# Side-chain swaps in a minibinder against an HNH nuclease domain protein

A phenylalanine on a target helix sits at the heart of this binding site, among hydrophobic side chains, arginines and a stretch of strand and loop. The target is an HNH nuclease domain-containing protein from Sordariomycetes, possibly one domain of it. All structures and outcomes here come from a predictive model, and real binding may differ.

Target sequence: MVQLVTVALHHRDHFSVGNARRVFDKQAYHWSIMIIPEGGQSENCHSFDATDASHINPVTFRMNNPTMDWWFRSELDITPRRHEKLLGRIVIGEMPDEVSGEELGEFFQGIPLPLKNTNPQQSSVTWIMDAIQALQEKGWTHDFDLDRFKNFAVTYADEKMKGAEAEEPDLKFYESWKASVL

Starting 70-residue minibinder: MPRRLVRITAVNEDGEEATYELWEDDPEIQSDRGDGASLNELQLLLAIRALDALGVTDEAPYDEAAARFQ

The binder's helix 2 lays Leu44, Leu45 and Ile48 across a patch formed by target Phe15, Val23 and Phe24. Helix 1 lies along target His55 and Ile56, while helix 3 meets target Asn19 and Arg22. Each candidate is built from, and compared with, the best design so far.

## Helix 3 and the polar edges

The first candidate, Glu59Asp in helix 3, is predicted to bind better and is carried forward. Either acid rests against target Arg22 and forms a salt bridge with it, so the contacts do not explain the gain. The shorter aspartate may hold the pairing with less flexibility.

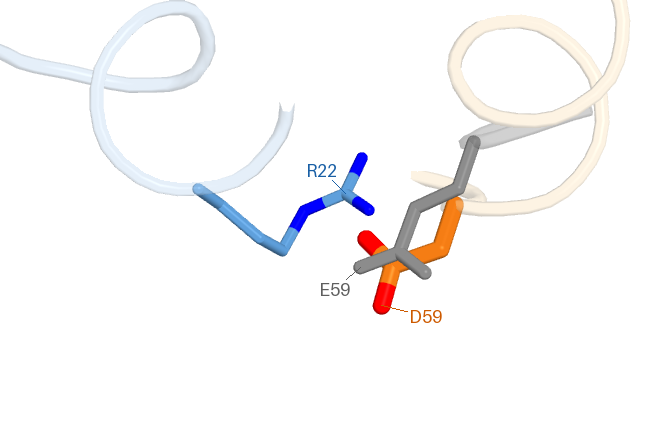
Glu59Asp beside target Arg22, with the old side chain in gray, the new one in orange and target residues in blue. Here and below, any dashes link polar atoms that lie close in one sampled model; the discussion ignores those that don't recur across predictions.

Combining Asp35Phe in helix 1 with the reversal Asp59Glu has a negative predicted effect. In the best design so far, Asp35 lies against target Arg12 and hydrogen-bonds to target His30 and Ser124. Phenylalanine finds no lasting partner, and the binder shifts, although Glu59 keeps its salt bridge. Either swap could contribute.

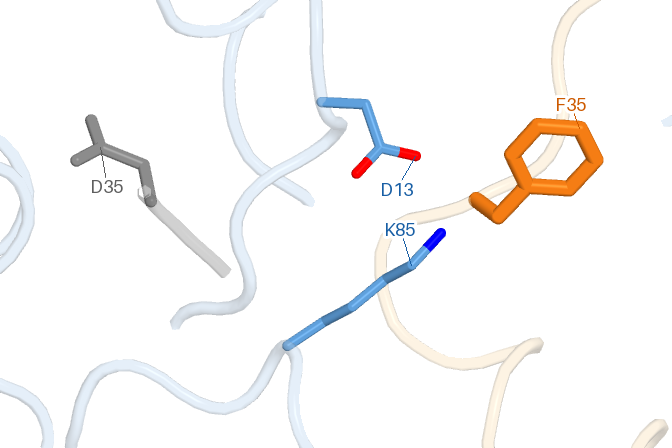
Asp35Phe near target Asp13 and Lys85, with the old binder overlaid on the new pose.

With Asp52Ser in helix 2 and Tyr62Glu in helix 3, the design is predicted to bind much worse. Serine preserves the hydrogen bond to target Asn19. Glutamate gives up the tyrosine's hydrogen bond and packing with Asn19 and only grazes target Val17 and Gly18. Loss of the ring is a plausible cause, but the swaps are not tested separately.

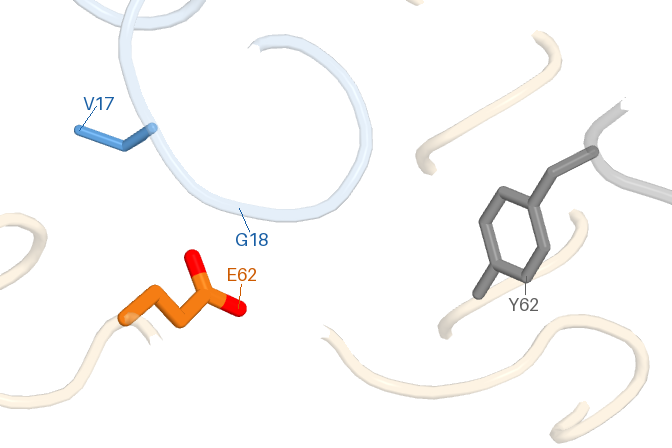
Tyr62Glu near target Val17 and Gly18, with the old binder overlaid on the new pose.

## Helix 1 and the following loop

For Glu28Ala in helix 1 together with Ser38Thr in the loop, the predicted effect is strongly negative. Alanine drops a faint contact with target His14, and position 38 moves from brushing target Gln121 to brushing target Asp52 and Met68. Binder Asp59 also stops packing against target Arg22. These small changes do not readily explain so large a decline.

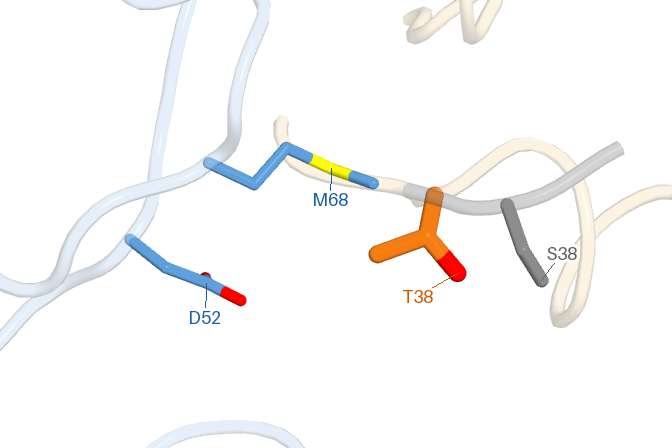
Ser38Thr near target Asp52 and Met68, with the old binder overlaid on the new pose.

The candidate with Ser31Ala and Asp32Leu, both in helix 1, is predicted to bind much better. Position 32 leaves target His55 and, as leucine, settles against target Phe15. Position 31 gives up its backbone hydrogen bond to target Ser54, while binder Arg33 now bonds to that serine and reaches target Met63. Hydrophobic cover for Phe15 and a reseated helix may both help, though neither swap can be credited alone. Both join Asp59 in the best design so far.

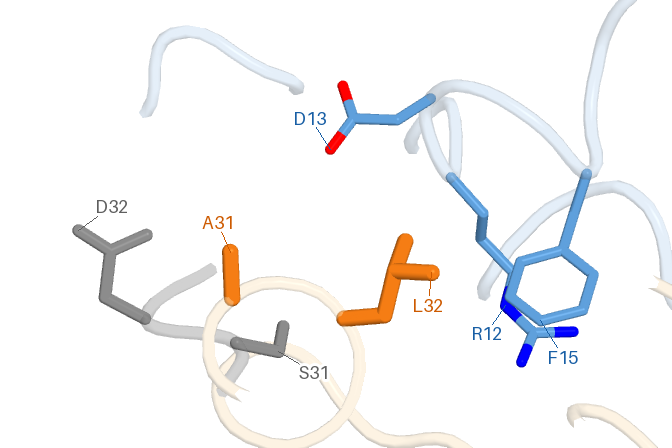
Asp32Leu and Ser31Ala near target Arg12, Asp13 and Phe15, with the old binder overlaid on the new pose.

## The flanks at target Arg22 and Gln121

Asp63Glu in helix 3 leaves predicted binding about the same and is not kept. Aspartate forms a salt bridge with target Arg22, whereas the longer glutamate makes no stable contact. This particular bridge appears dispensable.

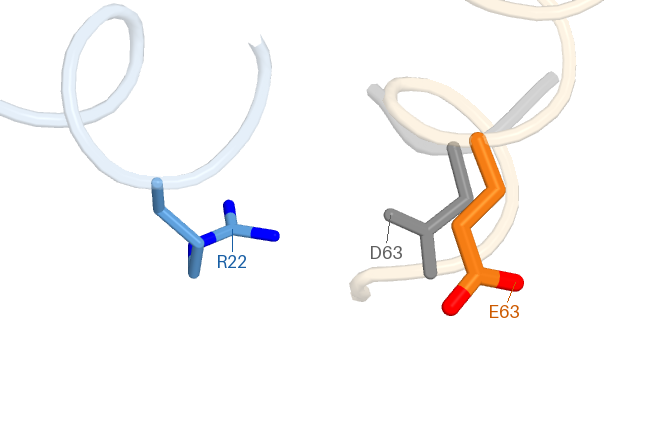
Asp63Glu beside target Arg22.

The predicted effect of Asn40Tyr in helix 2 is neutral, so asparagine stays. Tyrosine turns a glancing contact with target Gln121 into fuller packing, but covering this polar side chain seems to add little.

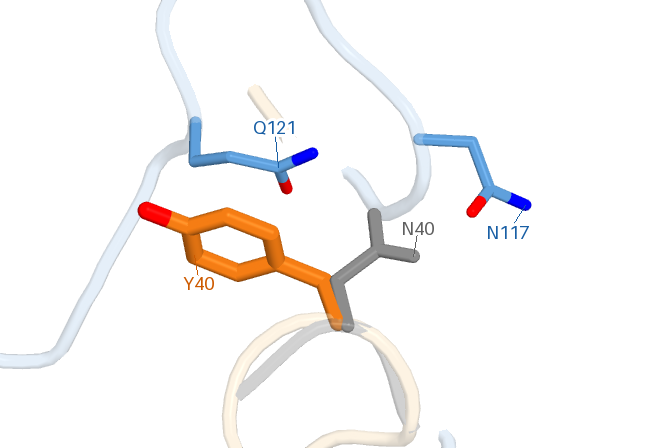
Asn40Tyr near target Asn117 and Gln121.

Asp59Tyr in helix 3 is predicted to bind much worse. The uncharged ring loses both the salt bridge and the packing with target Arg22, and the binder's loop loses backbone hydrogen bonds to target Arg12 and Asp52. Together with the first candidate, this suggests that position 59 needs an acid, preferably a short one.

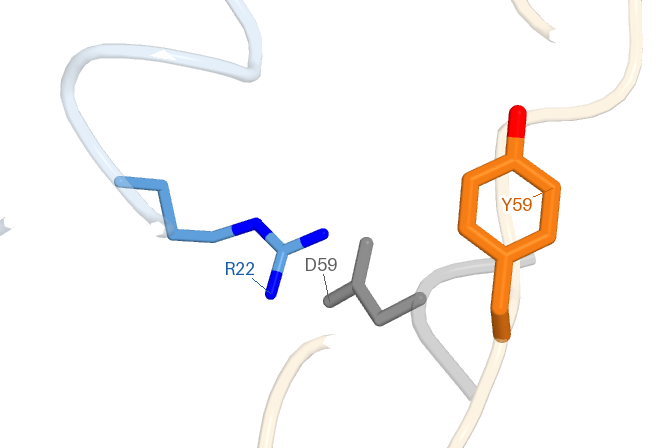
Asp59Tyr beside target Arg22.

## Around target Phe15

Glu41His in helix 2 has a strongly negative predicted effect. Glutamate lies across target Phe15 and Phe24 and pairs with target Arg12, despite the nearby negative charge of target Asp52. Histidine keeps the aromatic contacts and hydrogen-bonds to target Arg12, Gln27 and Gln121, but the salt bridge disappears, as do the bonds from helix 1 to target Ser54. Neutral hydrogen bonds apparently cannot replace the charge pair.

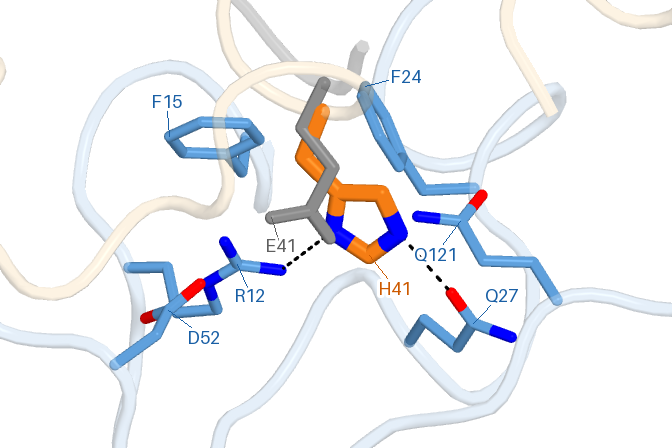
Glu41His among target Arg12, Phe15, Phe24, Gln27, Asp52 and Gln121.

In the loop, Ala37Leu gives a design predicted to bind much worse. Alanine touches target Phe15 while its backbone bonds to target Asp52. Leucine retains only the Phe15 contact, and the binder shifts, pulling Leu32 off that ring and Glu28 off target His14. The space is probably too tight for leucine.

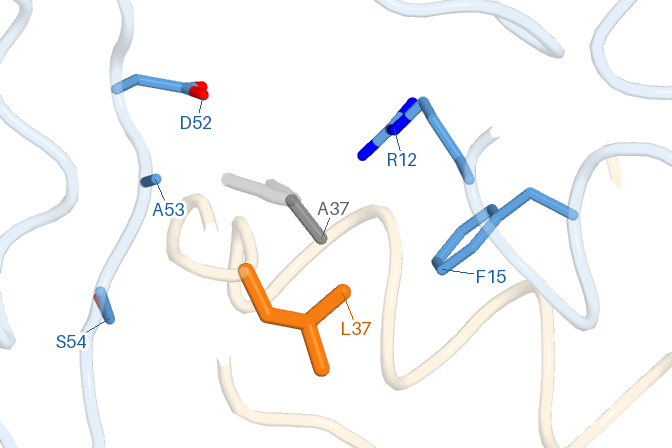
Ala37Leu among target Arg12, Phe15, Asp52, Ala53 and Ser54.

At the same position, the predicted effect of Ala37Arg is strongly negative. Arginine keeps the backbone bond to target Asp52 and reaches target Met68 and the Ser54 backbone, but leaves Phe15. Binder Arg33 meanwhile loses its hold on target Ser54 and Met63. Both larger replacements disturb neighboring contacts, which argues for a small residue here.

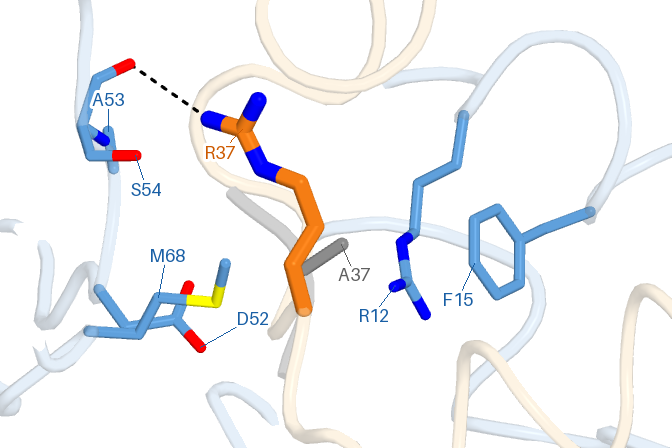
Ala37Arg among target Phe15, Asp52, Ser54 and Met68.

Leu42Met in helix 2 is predicted to bind worse. Leucine only skims target Phe15, and methionine has no consistent contact. Even so, the binder moves, breaking the hydrogen bonds from Glu28 to target His14 and from Arg33 to target Ser54. Leucine may help maintain the binder's own shape.

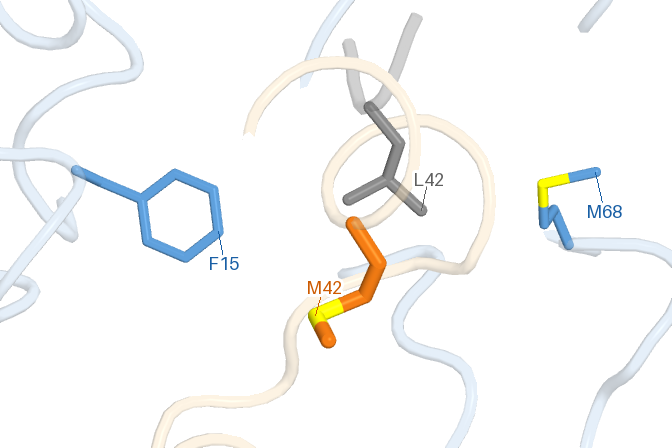
Leu42Met near target Phe15 and Met68.

## Across the binder's helices

Asp63Gly in helix 3 yields a candidate predicted to bind much worse. Its salt bridge to target Arg22 goes, along with the packing of binder Asp59 there, but Asp63Glu loses these too without penalty. A likelier explanation is that flexible glycine destabilizes the helix. Distant contacts with target Met63 and Asp52 are also lost.

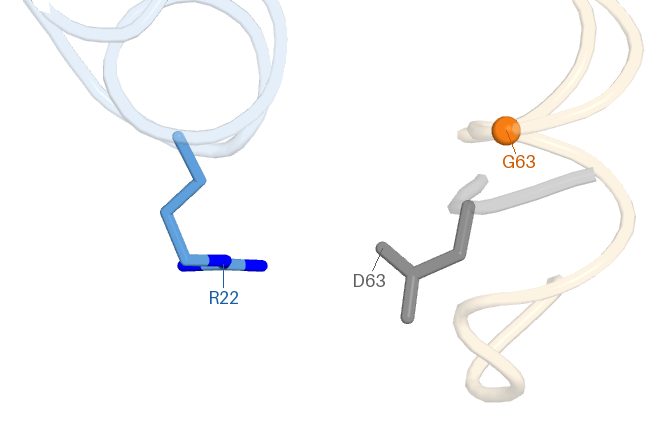
Asp63Gly beside target Arg22.

Together, Leu32Ile in helix 1 and Glu41Tyr in helix 2 have a strongly negative predicted effect. Isoleucine, which branches closer to the backbone, loses leucine's contact with target Phe15. Tyrosine still meets target Phe15 and Phe24 and bonds to target Gln27, but cannot form the salt bridge with target Arg12. The binder changes position, and the share of each swap is unresolved.

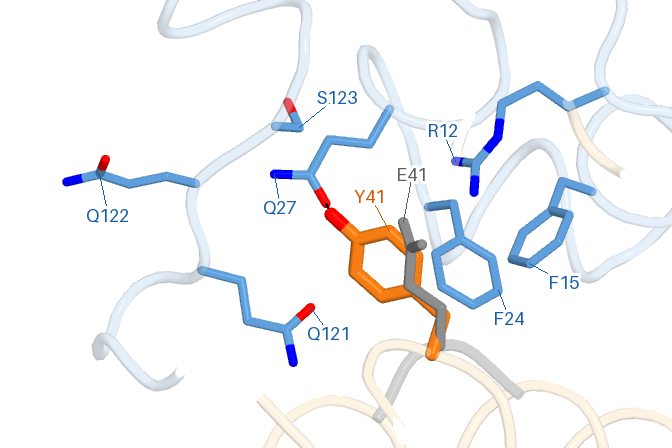
Glu41Tyr among target Arg12, Phe15, Phe24, Gln27 and Gln121.

With Gln30Asp in helix 1, the design is predicted to bind worse. Both side chains make only marginal contact around target Ile56, which does little to explain the result. The effect may be indirect, since binder Gly36 and Ala37 lose their backbone hydrogen bonds to target Arg12 and Asp52.

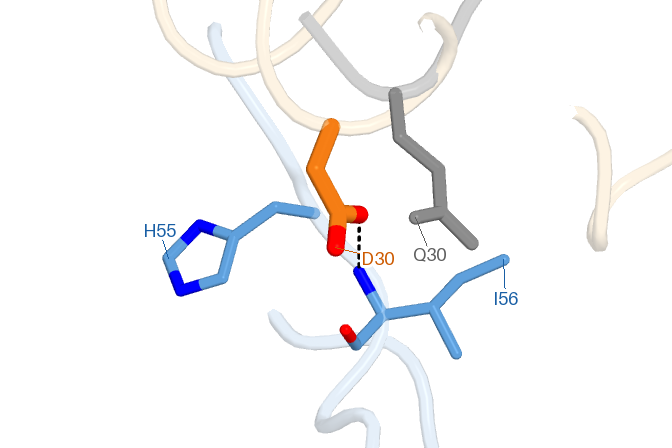
Gln30Asp near target His55 and Ile56, with the old binder overlaid on the new pose.

The predicted effect of Glu28Asn in helix 1 with Asp59Glu in helix 3 is strongly negative. In the best design so far, Glu28 lies against target His14 and hydrogen-bonds to it; the shorter asparagine does neither. Glu59 still pairs with target Arg22, but helix 1 loses contacts with target Phe15 and Ser54. Since aspartate already outperforms glutamate at position 59, both swaps may contribute.

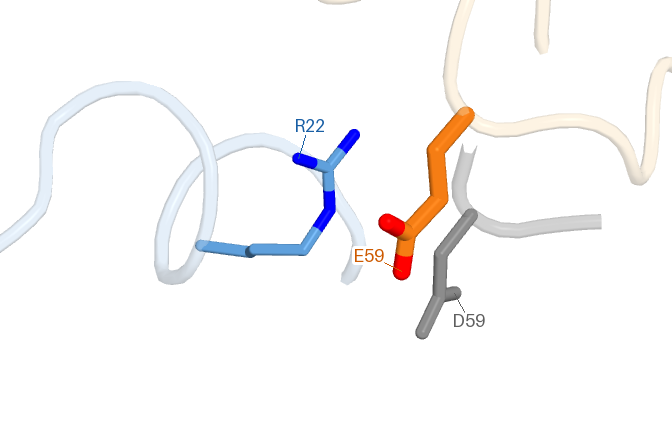
Asp59Glu beside target Arg22.

## The whole interface

The best design overall carries Ser31Ala, Asp32Leu and Glu59Asp. It is predicted to bind much better than the starting design, and its interface is modelled with confidence.

Final sequence: MPRRLVRITAVNEDGEEATYELWEDDPEIQALRGDGASLNELQLLLAIRALDALGVTDDAPYDEAAARFQ

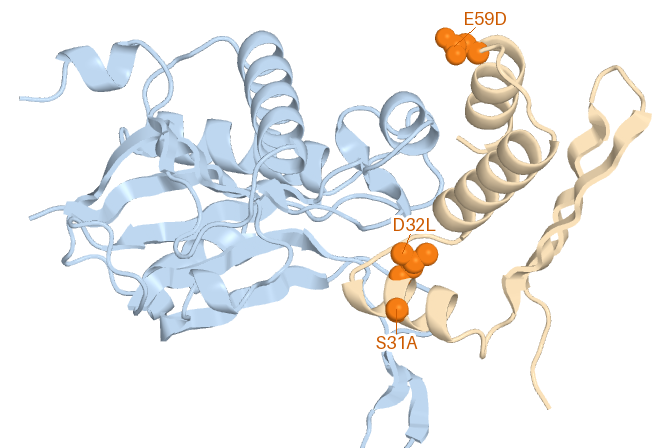
The final complex, with the target in pale blue, the binder in pale orange and side chains that differ from the start as orange spheres.

The predictions favor a hydrophobic center bordered by acids that meet the target's arginines. Binder Leu32, Ala37 and Leu45 gather around target Phe15, while Leu44 and Ile48 cover target Val23 and Phe24, although positions 44, 45 and 48 are never varied. Single swaps support glutamate at 41 for target Arg12, aspartate at 59 for target Arg22, and a small side chain at 37. Paired swaps give less direct support to Leu32, to Glu28 against target His14 and to Tyr62 against target Asn19.

The predictions also favor preserving the backbone hydrogen bonds from helix 1 and the loop to target Arg12, Asp52 and Ser54. They weigh against bulk at 37, aromatic replacements for the acids at 41 and 59, and glycine at 63. Even Gln30 and Leu42, which scarcely meet the target, are predicted to serve better than the replacements tried.